Designing a nanobody against cerato-platanin

The target is cerato-platanin, from Dikarya.

Target sequence: MKLSTLLAPLALIPSIYAVKTTYDTVYENPKGSLATVACSNGDNGLLTRGFTTFGSLPSFPRIGGAPAVTGWNSPGCGTCWNLTYTNPQGVSKSVVITAIDVAIPNYNIALSAMNELTNNQAVQFGIVPVTAAQVPASACGL

Starting nanobody, numbered sequentially along the chain: EVQLVESGGGVVQPGGSLRLSCVASRIPVSKSQIAWYRQTPGNQRDWLATIFPDGKIAYADSVKGRFTVSRDNAKNTVYLQMNSLRPEDTALYYCRDFDHAYWGQGTLVTVSS

Structure prediction before any mutation:
């Protein structure tokens, strides 16, 4: 007689962070220079990867500052983050953001990206809670 | 607290030159990303140039060839040398580290004919 013990696999839970986001209209300008942000030159920078302006980034205008970017030439430069806002009615919306700048401890994203999260209420809200999860850079086109 | 203080502004005739200074405290300019901006009343601040921690420099097209950035690590200072000044260069000039959320008072440059 054989007793089979079923061991449930340990589920791998993605790293999800409870943070906030604001918006900044500088990220709406397709001609904005990557020389003005932390992810500029240097080995990890976006200038070094051949981009020049915010508009040259594949995810533009879904770009912004992220906690993963700790300063100039951060290893967090060019990482991709899925931000999710859940409204008081329990409806969730998400947007992927390329991390290009410092915004510690929170996110600071293009106005249009925050409007995607908030059903065009970014200006009215100013700052909202989000959950953040890192996703492959390919999700941001990198 | 980190501070960046601009100085060296003044009144100059068209075609003249000025050197602006950005003196930093509590951060080494040799390890900082420092950018120069200018602003006229009622307008957004315009980016002019950035010196990176590795010593490389990027310039906006509008000032390339006329403005030069340098730094003196011993004095913890970044300079903006402005040559061939024009009346449209009249503005309040700022320097900023990318980590700072706040703008200083700036230094006024007036190019009057």
């Amino acid at each position: 007689m054989k007793l089979s013990t079923l061991l449930a696999p340990l589920a791998l839970i993605p790293s999800i962070y409870a943070v906030k986001t604001t918006y900044d209209t500088v990220y709406e300008n397709p001609k904005g220079s990557l020389a003005t942000v932390a992810c500029s030159n240097g080995d990890n920078g976006l200038l070094t990867r051949g981009f020049t302006t915010f508009g040259s980034l594949p995810s533009f205008p879904r770009i912004g500052g992220a906690p993963a970017v700790t300063g100039w030439n951060s290893p967090g430069c060019g990482t991709c983050w899925n931000l999710t806002y859940t409204n008081p009615q329990g409806v969730s919306k998400s947007v992927v953001i390329t991390a290009i700048d410092v915004a510690i401890p929170n996110y600071n994203i293009a106005l249009s990206a925050m409007n995607e999260l908030t059903n065009n209420q970014a200006v009215q809200f100013g700052i909202v809670p989000v959950t953040a999860a890192q996703v492959p850079a390919s999700a941001c086109g990198l | 607290e980190v501070q960046l203080v601009e100085s060296g502004g003044g009144v100059v005739q068209p075609g003249g030159s000025l050197r602006l200074s950005c003196v930093a405290s509590r951060i080494p300019v040799s390890k900082s990303q420092i950018a120069w901006y200018r602003q006229t009343p009622g307008n957004q601040r315009d980016w002019l140039a950035t010196i990176f921690p590795d010593g490389k420099i990027a310039y906006a097209d509008s000032v390339k060839g006329r403005f030069t950035v340098s730094r003196d690590n011993a004095k913890n200072t970044v300079y903006l040398q402005m040559n061939s000044l024009r009346p449209e260069d009249t503005a309040l000039y700022y320097c900023r580290d990318f980590d700072h959320a706040y703008w200083g008072q700036g230094t006024l440059v007036t190019v009057s004919s």

Every structure and every verdict on binding here comes from computation, not from experiment.

The first mutant changes the binder's Phe52 to Ile and Asp54 to His, both in CDR2, and predicted affinity falls sharply. In the starting design, Phe52 rests against the target's Ala35, Ser40 and Asn41, while Asp54 hydrogen bonds to Asn41 and lies against Trp72. The mutant cannot be placed reliably on the target. Giving up a broad ring and a small hydrogen bond acceptor could each be costly, but the two swaps cannot be judged separately.

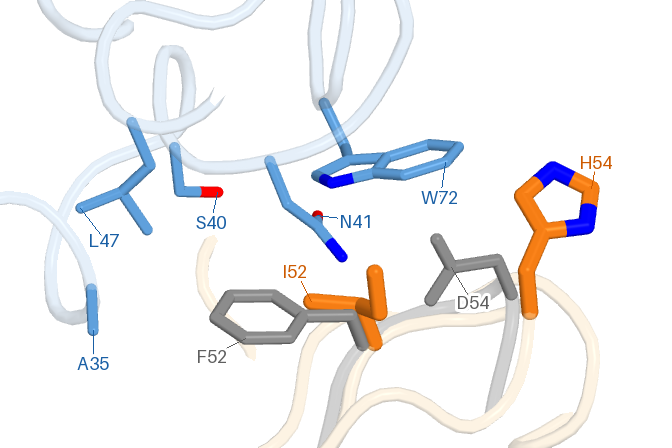
Phe52 to Ile and Asp54 to His, laid onto the earlier pose near target Ala35, Ser40, Asn41, Leu47 and Trp72, with old side chains gray, new ones orange and target residues blue. Dashes in these pictures mark polar contacts in a single prediction; the discussion ignores those that don't recur across predictions.

Changing the binder's Ala101 to Asn, in CDR3, is predicted to be damaging. Ala101 has no consistent contact with the target, yet the mutant's binding position becomes uncertain. The contacts do not explain this.

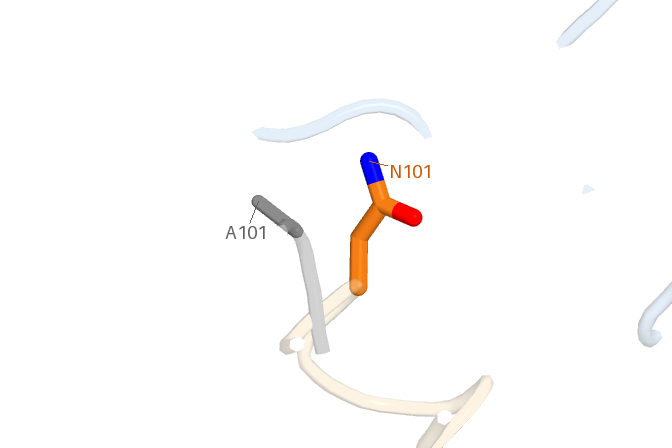
Ala101 to Asn, with no target residue close enough to be drawn.

With Gln33 to Ile in CDR1 and Ala58 to Phe in CDR2, predicted affinity is much lower. The binder's Gln33 hydrogen bonds to the backbone of target Ala35 and Val37, and its Ala58 only grazes Ala35. No dependable arrangement emerges for the mutant. The branched isoleucine or the bulky phenylalanine may fit poorly beside this stretch of the target.

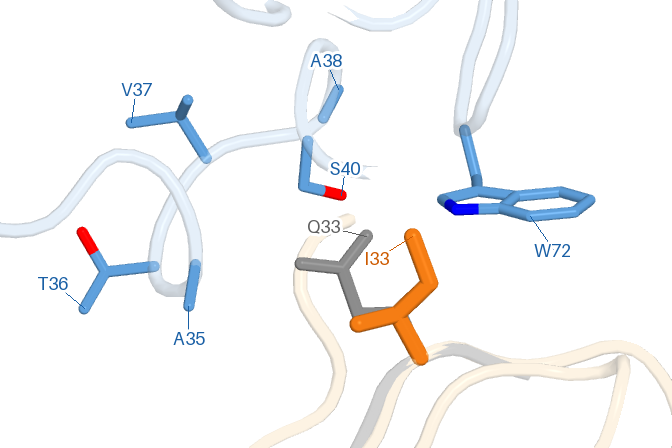
Gln33 to Ile, laid onto the earlier pose near target Ala35, Thr36, Val37, Ala38, Ser40 and Trp72.

Swapping Thr50 to Leu in CDR2 and Asp99 to Met in CDR3 is expected to hurt badly. The binder's Thr50 hydrogen bonds to the backbone of target Ala35, whereas Asp99 just brushes Val102. The mutant has no well-defined pose. Leucine lacks threonine's hydroxyl and could leave a backbone group without a partner, though methionine may share the blame.

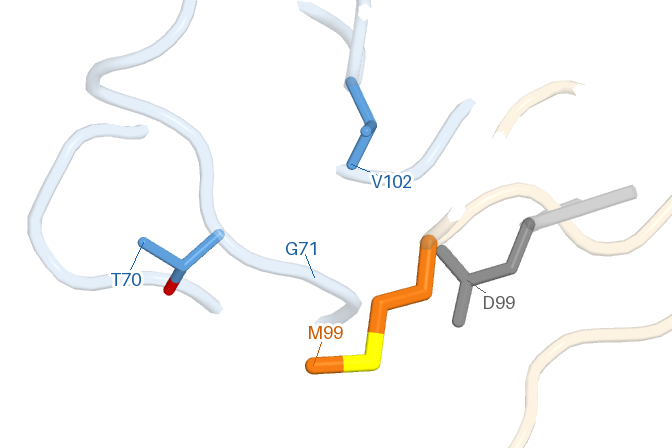
Asp99 to Met, near target Thr70, Gly71 and Val102.

The next mutant carries Lys56 to Leu and Ile57 to Pro, both in CDR2, and predicted affinity rises. Binder residue 56 only skims target Asn41 before and after, and residue 57 makes no lasting contact in either form. The contacts offer no explanation, although proline restricts the backbone and might steady the loop. Both swaps are kept in what is now the best design so far.

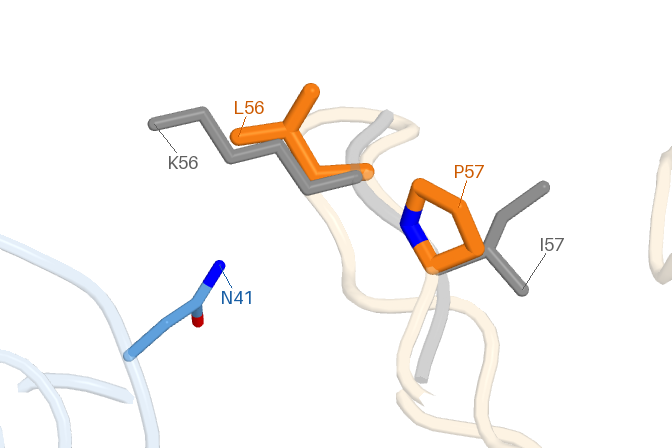
Lys56 to Leu and Ile57 to Pro, near target Asn41.

Predicted affinity drops steeply when the binder's Thr50 to Ile is combined with Pro53 to Phe in CDR2. Thr50 had supplied its bond to the target's Ala35 backbone, and Pro53 had sat against Trp72. The mutant's placement is unreliable. Both mutants that remove the Thr50 hydroxyl have fared poorly, which suggests that it matters, but each also carries another swap.

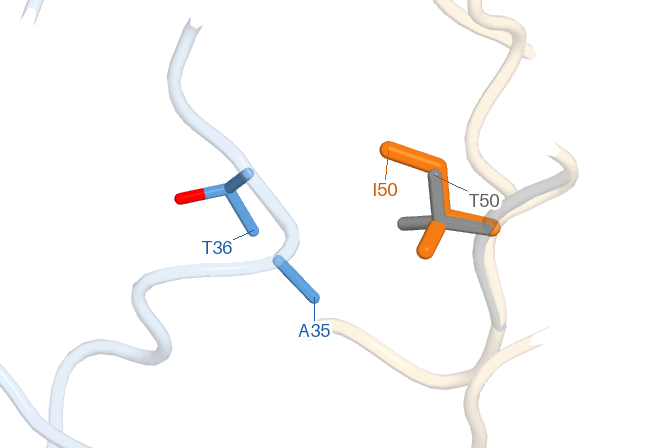
Thr50 to Ile, laid onto the earlier pose near target Ala35 and Thr36.

Asp54 to Asn together with Asp99 to Glu is predicted to be very damaging. The binder's Asp54 had contacted target Asn41 and Trp72, with Asp99 at the fringe of Val102, and the mutant finds no convincing pose. Both swaps look mild. However, asparagine removes a charge and turns an acceptor into a donor, and glutamate moves a charge outward. Either could upset a close fit.

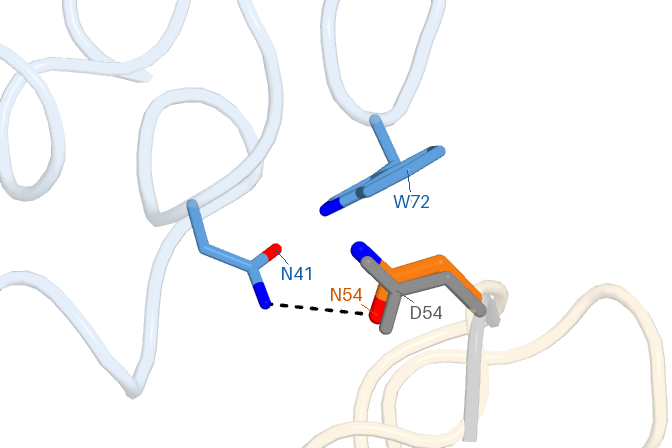
Asp54 to Asn, near target Asn41 and Trp72.

On its own, Pro53 to Ser makes predicted affinity much lower. The binder's proline ring had rested on target Trp72, and with serine the complex is no longer predicted with confidence. Proline both pairs well with aromatic rings and constrains its own loop, and serine probably does neither job as well.

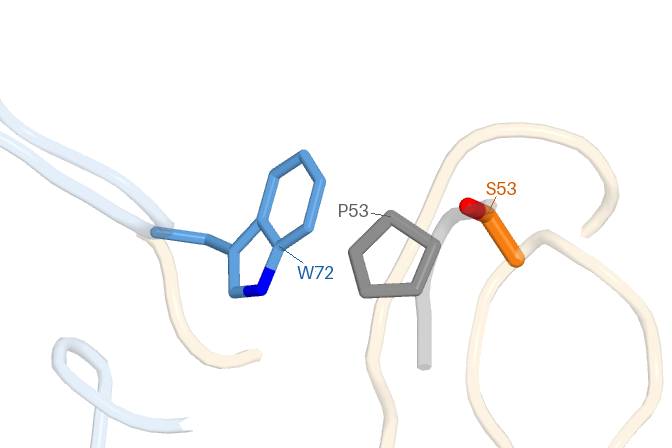
Pro53 to Ser, near target Trp72.

Phe98 to Val, in CDR3, is predicted to be strongly advantageous. In the best design so far, the binder's Phe98 lies against target Ala38, Gly71 and Val102. Valine meets Val37 instead, and other binder residues gain contacts. Arg96 hydrogen bonds to the backbone of Thr36, while Asp99 settles against Gly71 and hydrogen bonds to the backbone of Trp72. The likely reading is that the large ring held CDR3 away and the smaller side chain lets its polar neighbours reach the target. Val98 is carried forward.

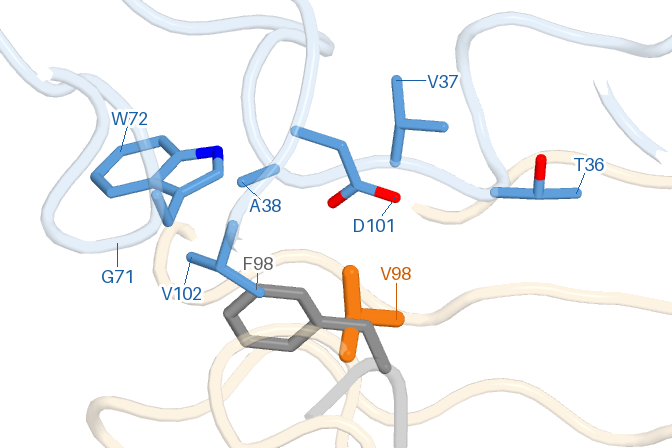
Phe98 to Val, near target Thr36, Val37, Ala38, Gly71, Trp72, Asp101 and Val102.

When Gln33 to Gly is paired with Ala101 to Asn, predicted affinity is higher. The binder's Gln33 had hydrogen bonded to the backbone of target Ala35 and Val37, and by this stage also to Ser40. Glycine keeps none of these bonds, and Asn101 loses alanine's faint touch on target Ile104. Meanwhile the binder's Phe52 gains contact with Leu47. Removing the glutamine may let the surfaces settle differently. Asn101 alone was unfavorable in an earlier design, which hints that glycine is responsible but does not establish it. Both swaps join the best design so far.

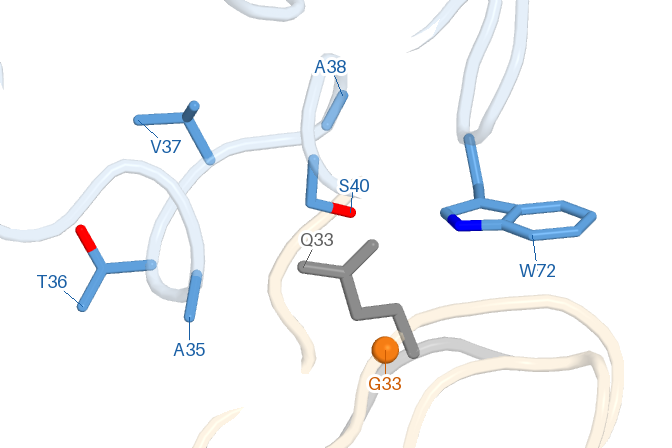
Gln33 to Gly, near target Ala35, Thr36, Val37, Ala38, Ser40 and Trp72.

Changing the binder's Pro53 to Tyr is expected to hurt greatly. The proline's contact with target Trp72 gives way to a complex with no trustworthy pose. An aromatic ring might seem a natural partner for tryptophan, but it apparently cannot stand in for proline's compact shape and restricted backbone.

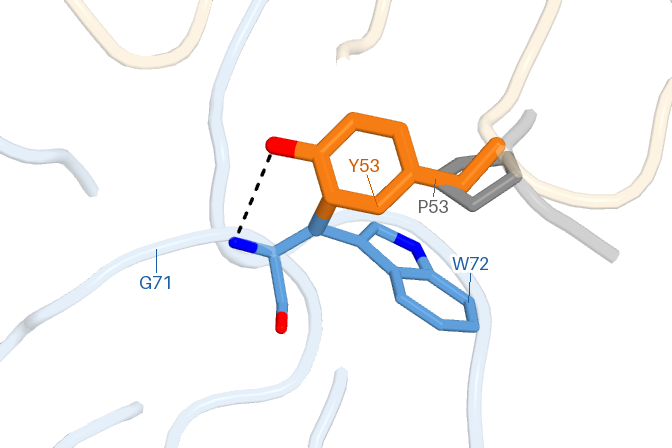
Pro53 to Tyr, near target Gly71 and Trp72.

Predicted affinity falls with Pro53 to Ile plus Arg96 to Lys. The binder's Ile53 still meets target Trp72, but Lys96 in CDR3 loses the bond that arginine made to the Thr36 backbone. Lysine keeps the positive charge without arginine's reach or its broad array of donors. That loss may contribute, as may the missing proline.

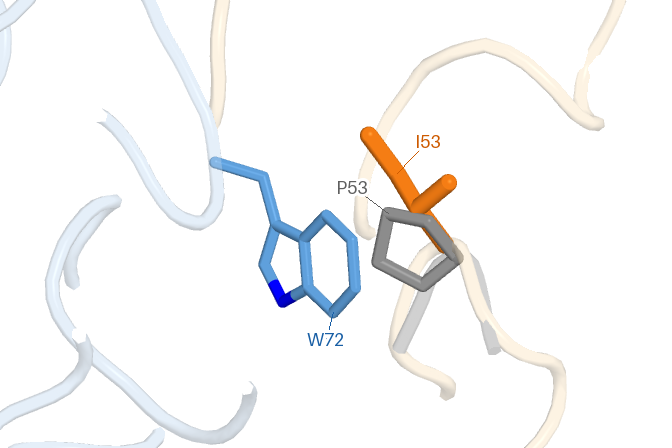
Pro53 to Ile, near target Trp72.

The single swap Pro53 to Arg is predicted to be highly damaging. Like the proline before it, the binder's arginine lies against target Trp72. Arginine often stacks well on aromatic rings, so the contact alone does not account for the size of the fall.

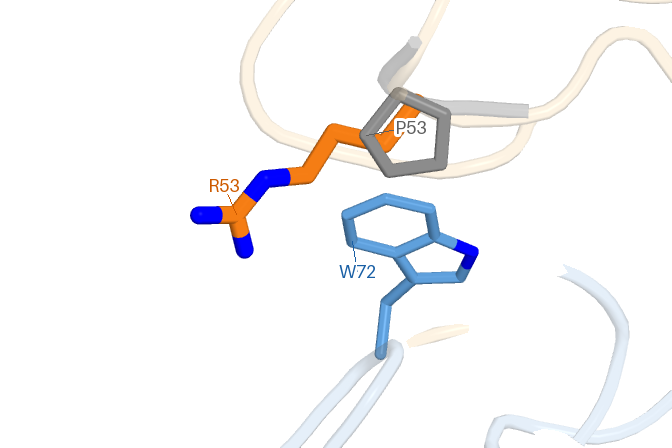
Pro53 to Arg, near target Trp72.

For Pro53 to Leu, predicted affinity is far lower. The binder's leucine keeps the contact with target Trp72 and is nonpolar, as proline is. A greasy side chain touching the tryptophan is therefore not enough, and proline's precise shape or its hold on CDR2 is a more plausible requirement.

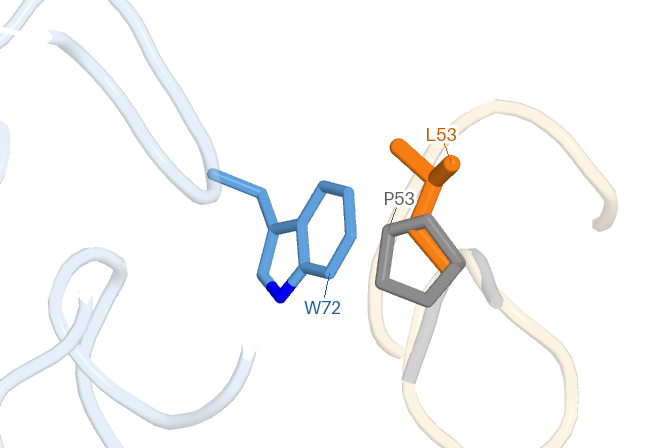
Pro53 to Leu, near target Trp72.

Ser32 to Thr, in CDR1, is predicted to be tolerated, with essentially no change. Neither residue makes a persistent contact with the target. The binder's Phe52 loses its contact with target Leu47, which suggests that this contact is not decisive. The best design so far keeps Ser32.

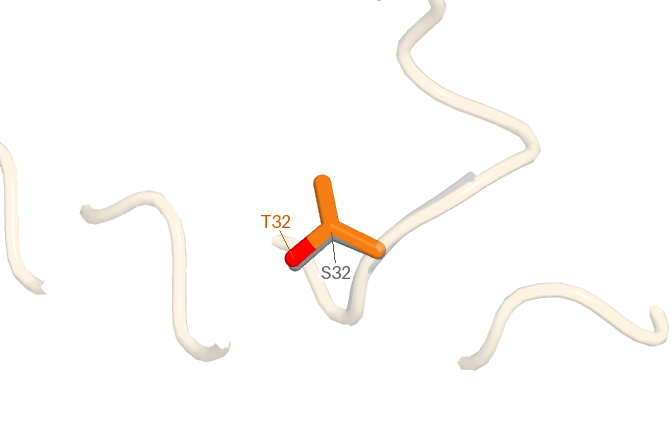
Ser32 to Thr, with no target residue close enough to be drawn.

Pro53 to Trp lowers predicted affinity. The binder's new ring retains the contact with target Trp72 and also reaches Ala38. However, the binder's Asp99 loses its packing against Gly71 and Trp72 and its bond to the Trp72 backbone. Extra surface in CDR2 seems to come at the expense of the fit in CDR3.

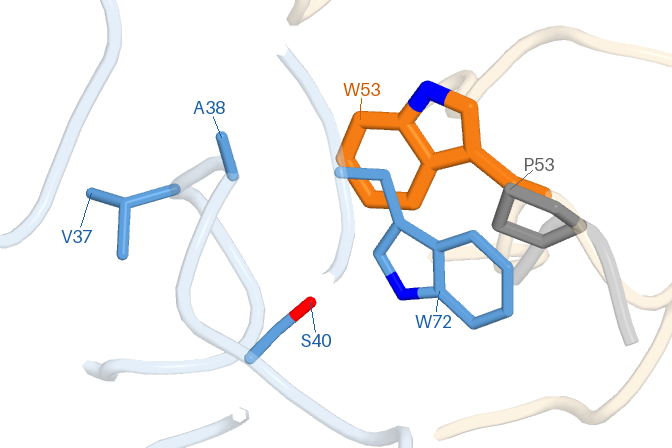
Pro53 to Trp, near target Val37, Ala38, Ser40 and Trp72.

Leu56 to Met with Asp99 to His is expected to hurt. Binder residue 56 stays at the edge of target Asn41. His99 still lies against Gly71, but it leaves Trp72, touches Val102 and hydrogen bonds to the backbone of Thr70 instead. The exchange suggests that the Trp72 contacts are the more useful ones, though a cost from methionine cannot be excluded.

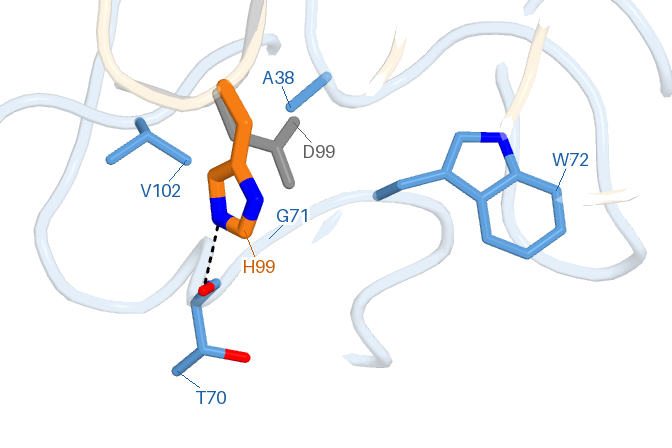
Asp99 to His, near target Ala38, Thr70, Gly71, Trp72 and Val102.

With Phe52 to Leu and Val98 to Met, predicted affinity falls a long way. The binder's Phe52 had spanned target Ala35, Ser40, Asn41 and Leu47, and leucine reaches only Asn41. Met98 touches Thr36 and Val37, as valine does in the best design so far. The lost aromatic surface is the more visible cause, but the longer methionine might also crowd CDR3.

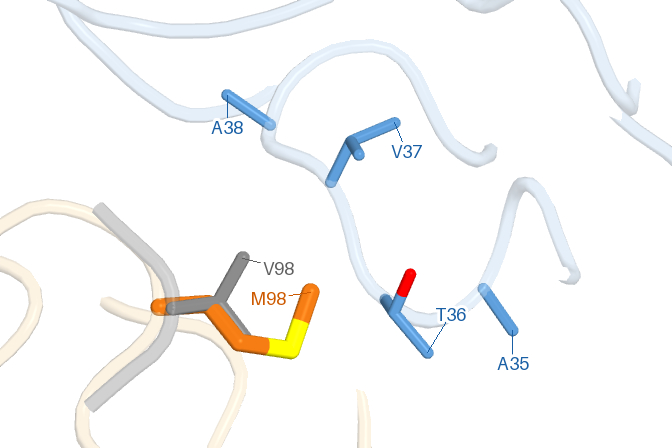
Val98 to Met, near target Ala35, Thr36, Val37 and Ala38.

The best design overall carries Gln33 to Gly, Lys56 to Leu, Ile57 to Pro, Phe98 to Val and Ala101 to Asn. Its predicted affinity is much higher than that of the starting nanobody, and its interface is modelled with confidence.

Final sequence: EVQLVESGGGVVQPGGSLRLSCVASRIPVSKSGIAWYRQTPGNQRDWLATIFPDGLPAYADSVKGRFTVSRDNAKNTVYLQMNSLRPEDTALYYCRDVDHNYWGQGTLVTVSS

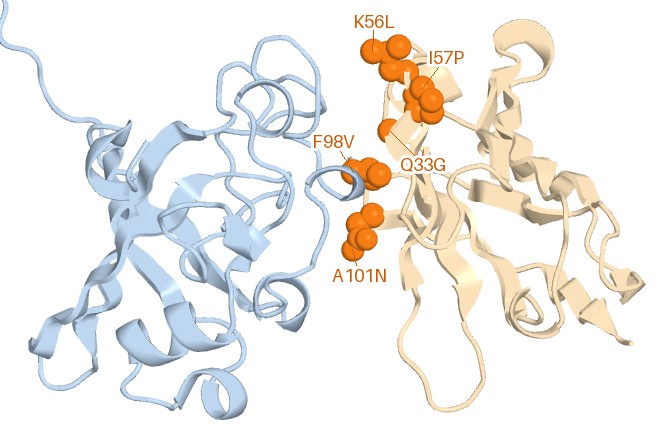
The whole final complex, with the target pale blue, the binder pale orange and the side chains that differ from the start as orange spheres.

The predictions favor a binder that combines close packing with hydrogen bonds to this target's backbone. Around the target's helical Ala35 and Thr36, the binder's framework Trp47, which was never varied, provides a broad surface that extends to Ser33. Thr50 and Arg96 supply the backbone bonds there, and Phe52 spreads an aromatic ring toward Ser40, Asn41 and Leu47. Around the target's Trp72, the favored residues are a rigid Pro53 and two short acidic side chains, Asp54 bonding to Asn41 and Asp99 to the Trp72 backbone.

The clearest single-swap evidence is for keeping proline at binder position 53 and for a small nonpolar valine in place of phenylalanine at 98. Support for Thr50, Phe52, Asp54, Arg96 and Asp99 comes from their contacts and from paired swaps, and Gly33, Leu56, Pro57 and Asn101 are likewise favored only in pairs. The predictions argue against replacing Pro53, putting bulk at 98, shrinking the ring at 52, or trading the polar residues that bond to the target for greasy ones.